The starting design, a 120-residue nanobody, sat against the ribosomal silencing factor RsfS from Bacteroidota, with CDR3 lying across the target's strands and the other loops and framework meeting the adjoining helical surface.

Target sequence: MITHDLRVMADAMLDKKAQNVIDIDLRPLGTAITDHFMICNADSTTNVNAIADNVIKMMREEGRKPIRTQGMENNFWIILDYGDIVAHIFLTEYREFYRLEDLWADAPHKEYKPRRVPKTKKTVTDAE

Starting design: DVQLVESGGGLVQAGGSLRLSCAASGFTFSSYDMYWGRQAPGKGREWVSGISRRGRNIAYASSVKGRFTISRDNAKNTLYLQMNNLKPEDTALYYCARVDPLRGPDSDYWGQGTQVTVSS

Backbone model:
């Protein structure tokens, strides 16, 4: 349920080549801010915007829309607030400046990678 | 009007200490996470330390961990950075910033900064 929504969001980010896609599970800290931060970055404002659009699209296909969105005027730091999950999509230099994941380093982190896809395989006998 | 005003900078010998303050006004200080950043001449901005709005979560850059202590007093609307065992590499303009991860860049403000100069 929430694990599925996190995977859908991560896939939407990765489909648009988001970097360093992580989930921070805030629930053990007992803060009440939200349950999860999903964080990623990209090297251009155009790509930041494309990631945010794709997250909105894929989450809508799951029947979810954001309660609030922020930052789409300049695409330096976009927030998509779904209540229990808050997506943070950063231009890379802004992620490095705010260091959001470092502040919450005591919470469990999970990194998301692109789905496993067979790449061109070279055997030892074919190597040269 | 939102204001963040840093003070407490100055010239200090290596190994010395300084305490920086960031006075906040025009907003509910206790509703925002706070950061210290710095910028050395000819270099980009570097994150130094952050503290959550209730003061329970604190993080430091590796270059300052063990020497600097961030704190906040929500009753006085003030953020602090105690800097001990200062090194010439700590020479920079130090500034504070407020951040709300639920409200993002629309609530993002930075102070003008206070100069710290560490002589060898």
């Amino acid at each position: 349920m929430i694990t599925h929504d996190l995977r859908v969001m991560a896939d939407a980010m990765l489909d648009k080549k988001a970097q360093n896609v992580i989930d921070i599970d805030l629930r053990p800290l007992g803060t009440a801010i939200t349950d999860h931060f999903m964080i990623c970055n990209a090297d251009s404002t155009t790509n930041v915007n494309a990631i945010a659009d794709n997250v909105i699209k894929m989450m809508r296909e799951e029947g979810r829309k954001p309660i609030r969105t922020q930052g789409m005027e300049n695409n330096f730091w976009i927030i998509l607030d779904y209540g229990d999950i808050v997506a943070h999509i950063f231009l890379t230099e802004y992620r490095e400046f705010y260091r959001l994941e470092d502040l919450w380093a005591d919470a469990p982190h999970k990194e998301y990678k692109p789905r496993r896809v067979p790449k061109t395989k070279k055997t030892v006998t074919d190597a040269e | 009007d939102v204001q963040l005003v840093e003070s407490g900078g100055g010239l200090v010998q290596a190994g010395g200490s300084l305490r920086l303050s960031c006075a906040a006004s025009g907003f509910t200080f206790s509703s925002y996470d706070m950061y210290w950043g710095r910028q050395a001449p000819g270099k980009g901005r570097e994150w130094v330390s952050g503290i959550s709005r209730r003061g329970r979560n604190i993080a430091y850059a590796s270059s300052v961990k063990g020497r600097f202590t961030i704190s906040r007093d929500n009753a006085k609307n003030t953020l602090y950075l105690q800097m001990n065992n200062l090194k010439p590499e700590d020479t920079a303009l130090y500034y504070c910033a407020r951040v709300d991860p639920l409200r993002g860049p629309d609530s993002d403000y930075w102070g003008q900064g206070t100069q710290v100069t560490v002589s060898s």

All structures and binding effects here were model predictions, and experiments might show otherwise. Numbering runs sequentially along each chain, not by an antibody scheme, and residues are the binder's unless marked as the target's.

In CDR3, Pro101 rested on target Phe37 and Leu100, Leu102 on target Ile33 and Val86, and Val99 and Pro105 on target Trp77. Tyr35 and Asp108 hydrogen-bonded to target Tyr98. Asp33, Ser52 and Asn57 gathered around target Leu103, while framework Trp47 and Trp110 met target Phe97.

Step 1 introduced Ser52 to Asp, Asn57 to Tyr and Pro101 to Val, and what we saw was tighter predicted binding. In CDR2, Tyr57 left target Leu103 to lie against target Leu29 and hydrogen-bond to its backbone, while Asp52 only grazed target Leu103. Val101 kept the proline's partners. Elsewhere, Arg45 reached target Phe97, Arg53 met target Ile33, and Arg54 bonded to the backbone of target Gly30. Tyrosine's longer reach may have helped, but no substitution was isolated. All three entered the baseline.

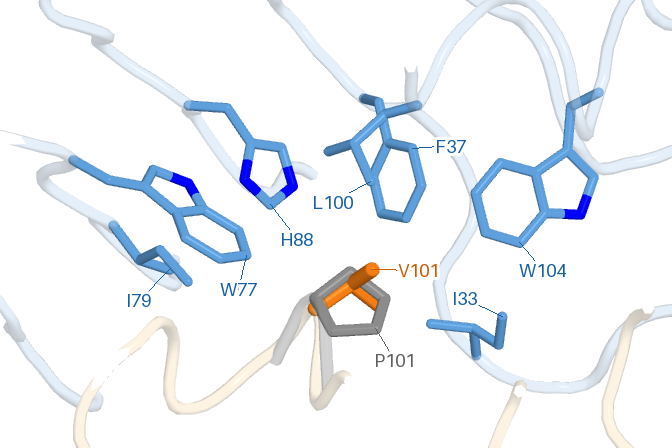
Pro101 to Val, with the old side chain gray, the new one orange, and target residues including Phe37, Trp77 and Leu100 blue. Throughout, dashed lines are the polar contacts of just the one model drawn; only those that persist from model to model count as bonds in the text.

Introducing Ile51 to Glu and Leu102 to Gly in step 2 greatly decreased the predicted affinity. Gly102 had no side chain to cover target Ile33 and Val86, and the binder shifted, with CDR2 position 51 brushing target Phe97 instead of target Leu103. Losing that hydrophobic cover was a plausible cause, though the new charge could have contributed. The baseline stood.

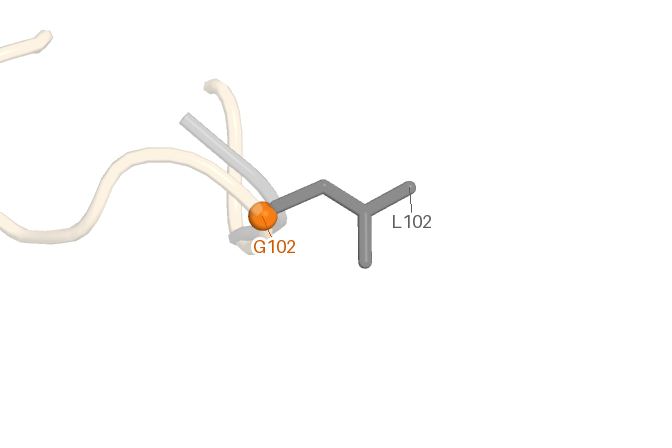
Leu102 to Gly, with the old binder laid onto the new pose and no target residue near enough to draw.

In step 3, our calculations indicated that Asp33 to Thr with Tyr57 to Phe strongly disfavored complex formation. In CDR1, Thr33 only skimmed target Leu103, where aspartate had packed. Phe57 lay on target Leu29 and Trp104 but, lacking a hydroxyl, gave up the hydrogen bond. Arg53 and Arg54 also let go of target Ile33 and Gly30. New backbone bonds made by Tyr35 and Arg56 apparently did not compensate, and neither substitution was kept.

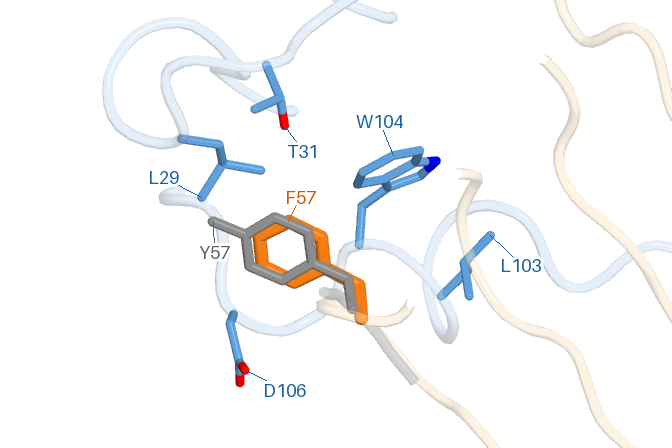
Tyr57 to Phe beside target Leu29, Leu103 and Trp104.

Step 4 combined Arg54 to Lys, Gly104 to Ser and Pro105 to Leu. Predicted outcome: a large loss of affinity. In the baseline, Arg54 bonded to the backbone of target Leu29 and Gly30, Gly104 lay lightly by target Trp77 and Ile79, and Pro105 rested on that tryptophan. The variant could not be placed reliably, so there were no new contacts to explain the loss. It was dropped.

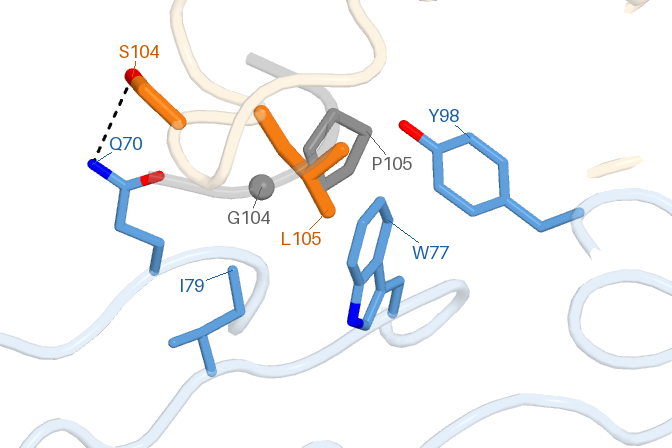
Pro105 to Leu and Gly104 to Ser near target Gln70, Trp77, Ile79 and Tyr98.

Taken as a pair, Arg54 to Leu and Ala59 to Leu in step 5 were expected to bind far less tightly than the baseline. No dependable pose emerged. Leucine's side chain could not make Arg54's hydrogen bonds, and it may have been too bulky where Ala59 met target Asp102. Both CDR2 substitutions were discarded.

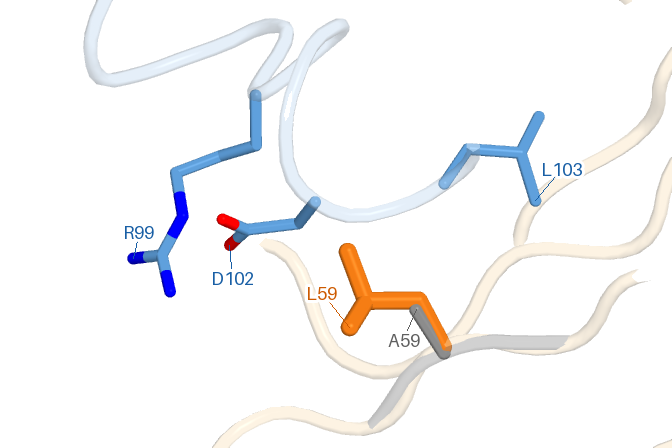
Ala59 to Leu, laid onto the earlier design's pose, near target Arg99, Asp102 and Leu103.

In step 6, Ala59 to Gly left the nanobody a weaker predicted binder. Without the methyl group that had rested on target Asp102, the position made only glancing contact. Trp47 picked up that aspartate, but Asp33 lost target Leu103 and Val99 lost target Trp77. The small side chain seemed to help seat the wider interface, and alanine stayed.

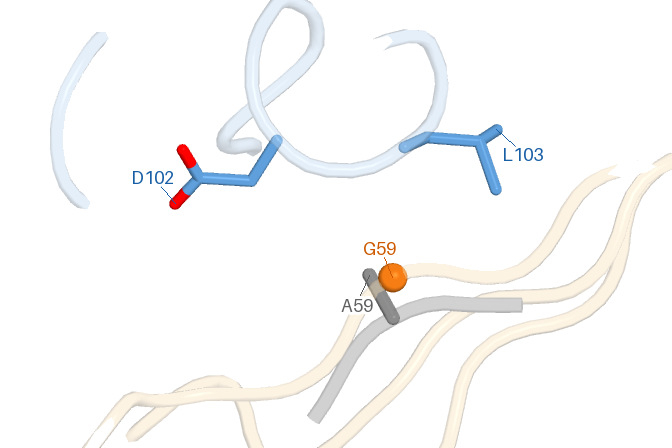
Ala59 to Gly beside target Asp102 and Leu103.

When step 7 introduced Tyr35 to Leu, Gly50 to Phe and Asp100 to Ile, the prediction was much looser binding. The original residues, one in each CDR, had touched the target only lightly: Tyr35 at target Tyr98, Gly50 at target Leu103, and Asp100 at target Trp77 and Ile79. The variant found no convincing placement and was set aside. Light contact perhaps did not mean spare room for hydrophobic groups.

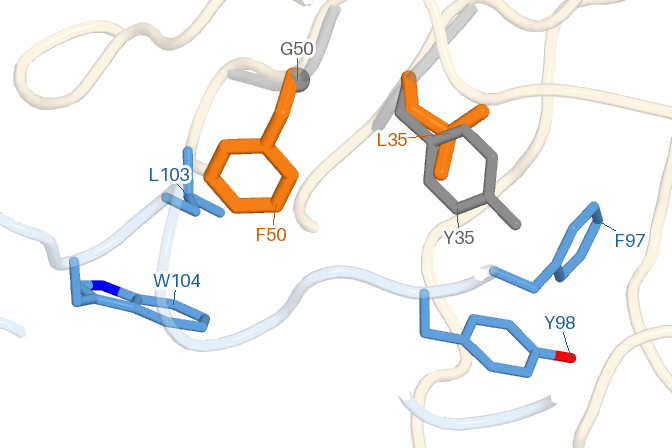
Gly50 to Phe and Tyr35 to Leu, laid onto the earlier design's pose, near target Phe97, Tyr98 and Leu103.

Introducing Arg54 to Ser, Tyr57 to Asn and Val101 to Pro in step 8 left the predicted affinity about unchanged. The shorter CDR2 side chains gave up the hydrogen bonds to target Leu29 and Gly30, while Pro101 covered target Phe37 and Leu100 as valine had. Those bonds therefore looked dispensable in this combination, a caution against crediting Tyr57 for step 1. The baseline was retained.

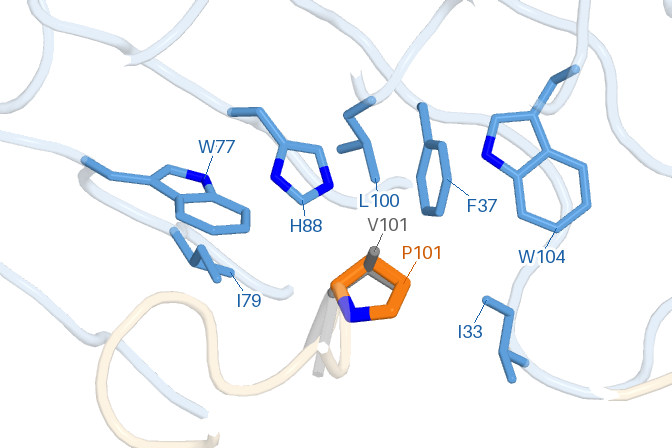
Val101 to Pro among target Phe37, Trp77, His88 and Leu100.

For step 9, the calculations indicated that Tyr57 to Asn with Leu102 to Gly strongly disfavored the complex. The variant had no trustworthy pose and was not kept. Since Asn57 had been tolerated in step 8, suspicion fell on removing the leucine from target Ile33 and Val86, although the accompanying substitutions differed.

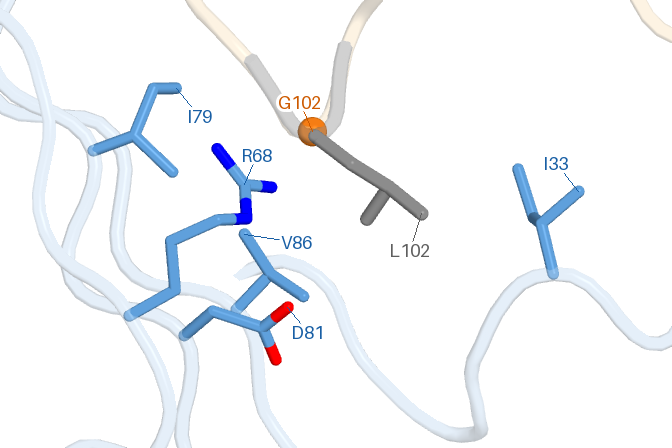
Leu102 to Gly near target Ile33, Arg68 and Val86.

Step 10 was Val101 to Trp alone. Predicted outcome: a gain of affinity. The tryptophan kept target Phe37 and Leu100, extended to target Trp77, His88 and Tyr98, and made a backbone hydrogen bond with that histidine. Tyr35 also gained target Phe97. The broad indole ring probably filled an aromatic hollow that valine and proline had only partly occupied. Trp101 joined the baseline.

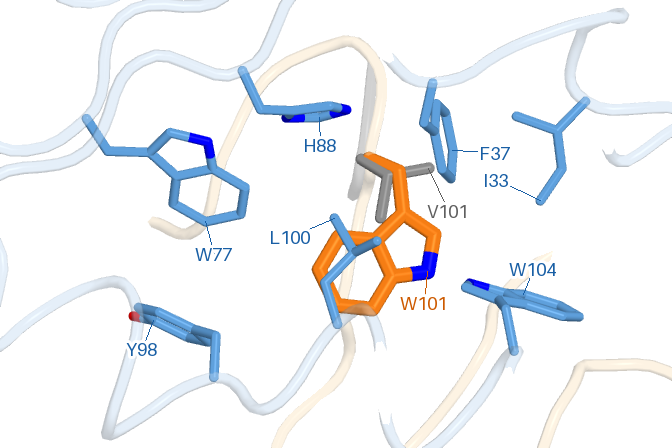
Val101 to Trp among target Phe37, Trp77, His88, Tyr98 and Leu100.

The step 11 variant, Gly50 to Arg with Tyr57 to Phe, was expected to bind less tightly than the baseline. It adopted a different pose, in which Arg50 formed a salt bridge with target Asp81 and bonded to the backbone of target Ile33 and Gly83. Position 57 moved from target Leu29, Trp104 and Asp106 to target Ile67 and Arg68. Arginine may not have fitted the original arrangement, and its new polar contacts apparently did not repay the move. The baseline held.

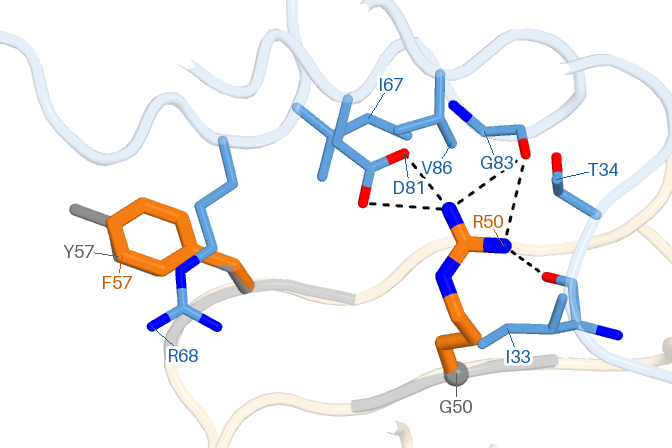
Tyr57 to Phe and Gly50 to Arg, with the old binder laid onto the new pose, near target Ile33, Ile67, Arg68 and Asp81.

In step 12, Asp100 to Glu and Leu102 to Gly left a far weaker binder by prediction. The pose changed, with Glu100 grazing target Tyr98 instead of target Ile79, and Gly102 making a backbone hydrogen bond to that tyrosine. The leucine's packing on target Ile33 and Val86 was gone, again suggesting that it anchored CDR3. Neither substitution was carried forward.

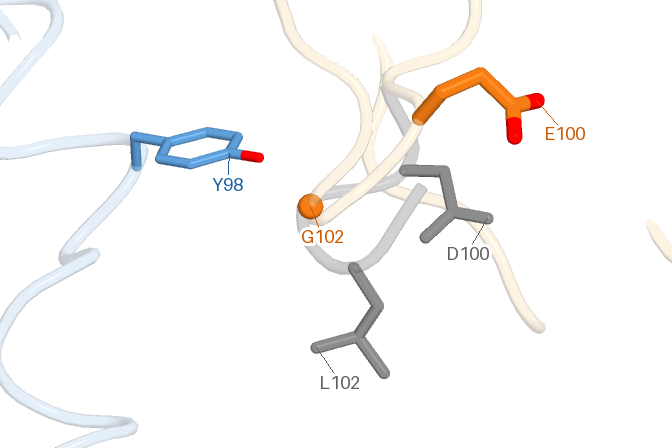
Leu102 to Gly and Asp100 to Glu, with the old binder laid onto the new pose, beside target Tyr98.

On introducing Arg103 to Leu and Pro105 to Met in step 13, we saw tighter computed binding. Binder Arg103 had sat close to target Arg68, positive against positive, whereas leucine packed against it. Met105 kept target Trp77 and reached target Phe76 and Tyr94, and Trp101 gained target Leu103. Relief of repulsion and a flexible, sulfur-bearing chain among aromatic rings could each have helped. Both CDR3 substitutions entered the baseline.

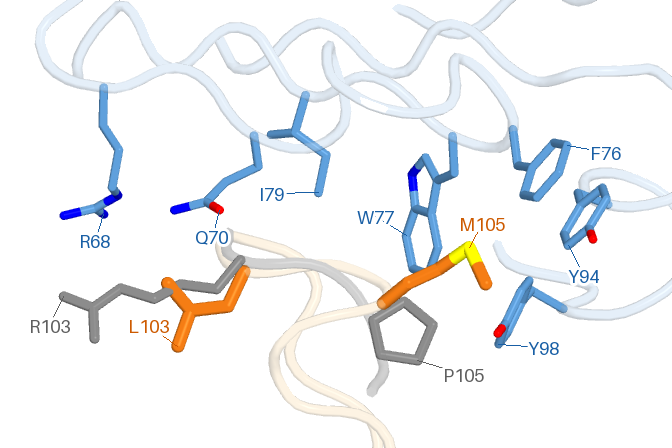
Pro105 to Met and Arg103 to Leu near target Arg68, Phe76, Trp77 and Tyr94.

Introducing Trp101 to Pro and Gly104 to Gln in step 14 sharply decreased the modelled affinity. No reliable complex was found. Proline could not span the hollow as tryptophan had, yet earlier designs had docked with it, so glutamine may also have crowded target Trp77 and Ile79 or strained the loop. Both were rejected.

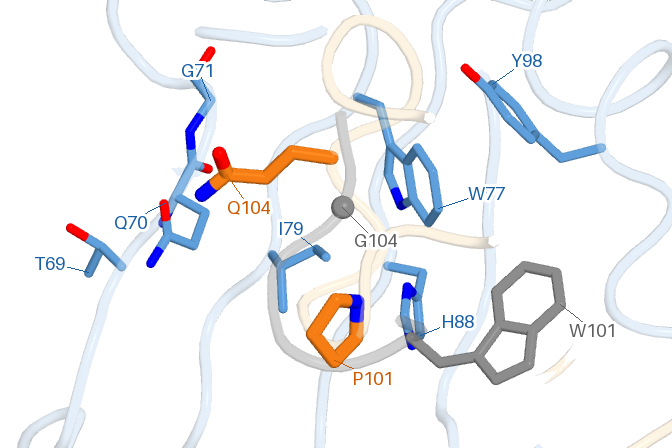
Trp101 to Pro and Gly104 to Gln, laid onto the earlier design's pose, near target Gln70, Trp77, Ile79 and His88.

Our calculations for step 15 indicated that Asp106 to Tyr with Asp108 to Glu disfavored complex formation. In CDR3, Tyr106 replaced a like-charge approach to target Glu73 with a hydrogen bond and packing that extended to target Gln70. Glu108 preserved the bond to target Tyr98. Although Met105 lost target Phe76, these mostly attractive contacts did not readily explain the decline. Both aspartates stayed.

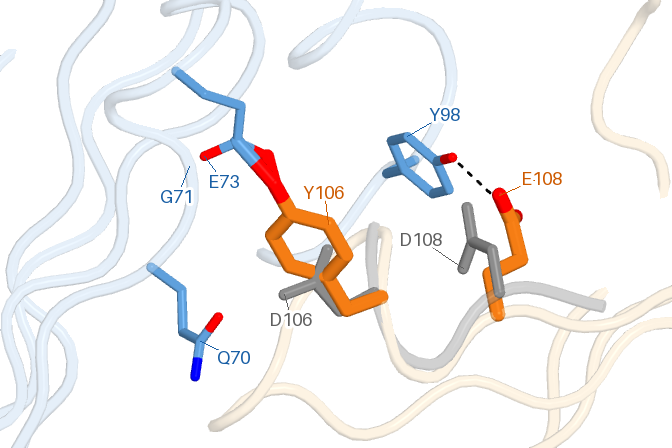
Asp106 to Tyr and Asp108 to Glu near target Gln70, Glu73 and Tyr98.

Step 16 was Asp33 to Ile. Predicted outcome: a large loss of affinity. Isoleucine kept target Leu103 and added target Trp104, but Asp52 lost that tryptophan, and both Tyr35 and Arg45 came off target Phe97. A branched, uncharged residue here, like threonine earlier, may have unsettled its neighbours despite fitting locally. Asp33 remained.

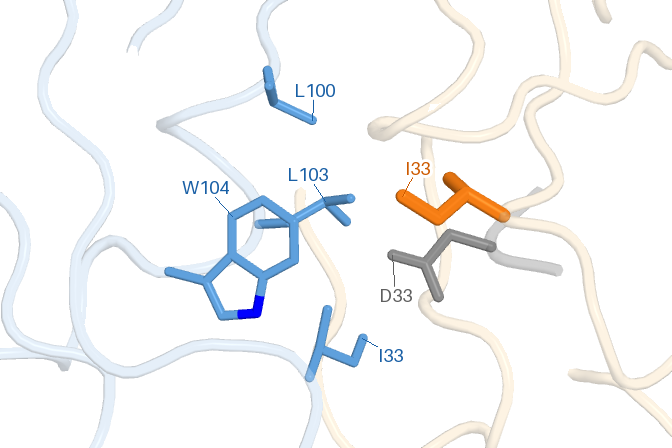
Asp33 to Ile beside target Ile33, Leu100, Leu103 and Trp104.

With Trp101 to Glu and Gly104 to Val, the step 17 variant was expected to bind much less tightly than the baseline. Its placement was too uncertain to read contacts from. Glutamate would have put a charge among target Phe37, Trp77 and Leu100, and valine added bulk where glycine had skirted target Ile79. Either could have been costly, and neither was kept.

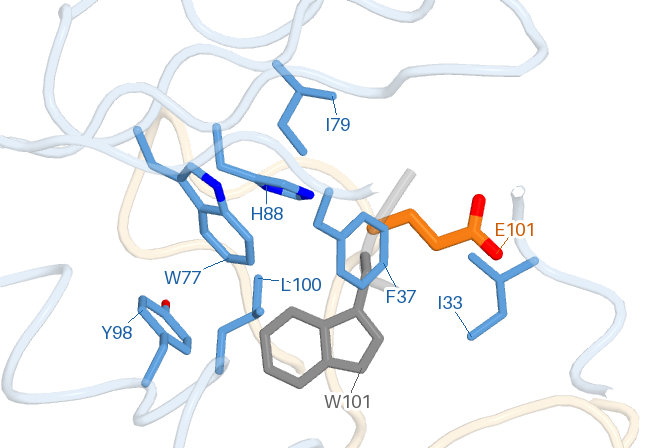
Trp101 to Glu, laid onto the earlier design's pose, among target Phe37, Trp77, His88 and Leu100.

In step 18, Arg56 to Glu, Ala59 to Leu and Leu103 to Phe left the nanobody a much weaker predicted binder. They reversed a CDR2 charge near target Leu29 and enlarged the side chains facing target Asp102 and Arg68. Without a credible pose the cause stayed open, though Leu59 had also featured in the loss at step 5. The baseline was unchanged.

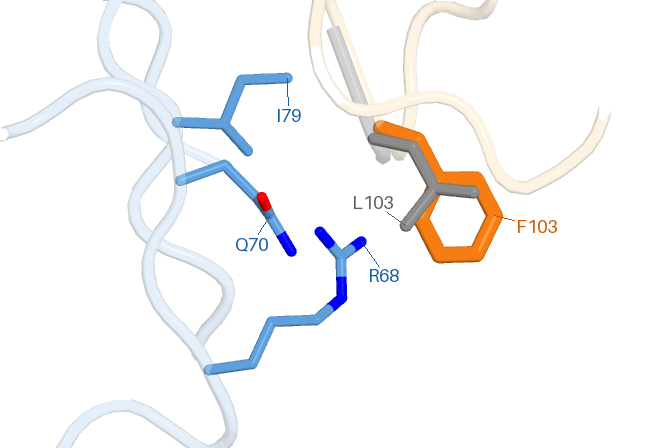
Binder Leu103 to Phe near target Arg68, Gln70 and Ile79.

The best design overall came from step 13 and carried Ser52 to Asp, Asn57 to Tyr, Pro101 to Trp, Arg103 to Leu and Pro105 to Met. It was predicted to bind far better than the start, with a confidently modelled interface.

Final design: DVQLVESGGGLVQAGGSLRLSCAASGFTFSSYDMYWGRQAPGKGREWVSGIDRRGRYIAYASSVKGRFTISRDNAKNTLYLQMNNLKPEDTALYYCARVDWLLGMDSDYWGQGTQVTVSS

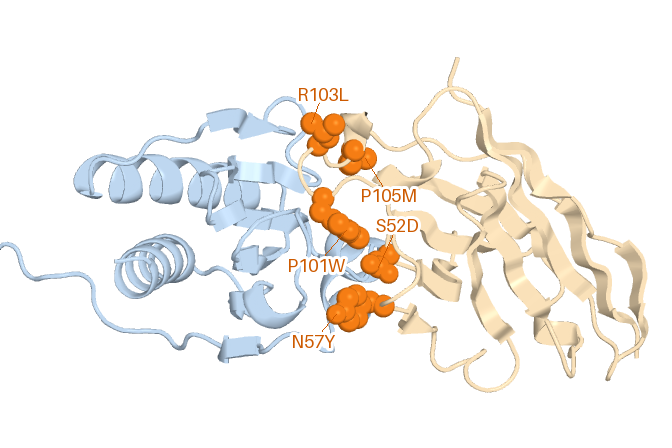
The whole final complex, with the target pale blue, the binder pale orange and side chains that differ from the start as orange spheres.

Against this target, the predictions favored a hydrophobic CDR3. The clearest preference was a large aromatic residue at position 101, against target Phe37, Trp77 and Leu100. Combined substitutions also supported leucine at 102 over target Ile33 and Val86, an uncharged aliphatic residue at 103 beside target Arg68, and methionine at 105 among target Phe76, Trp77 and Tyr94. Around that core, they favored keeping Asp33 and a small Ala59, with Asp108 bonded to target Tyr98, while CDR2's hydrogen bonds seemed less essential. They argued against stripping the side chain from 102 or putting a branched, uncharged one at 33 and, less directly, against a charge at 101 or larger residues in place of Gly50, Ala59 and Gly104.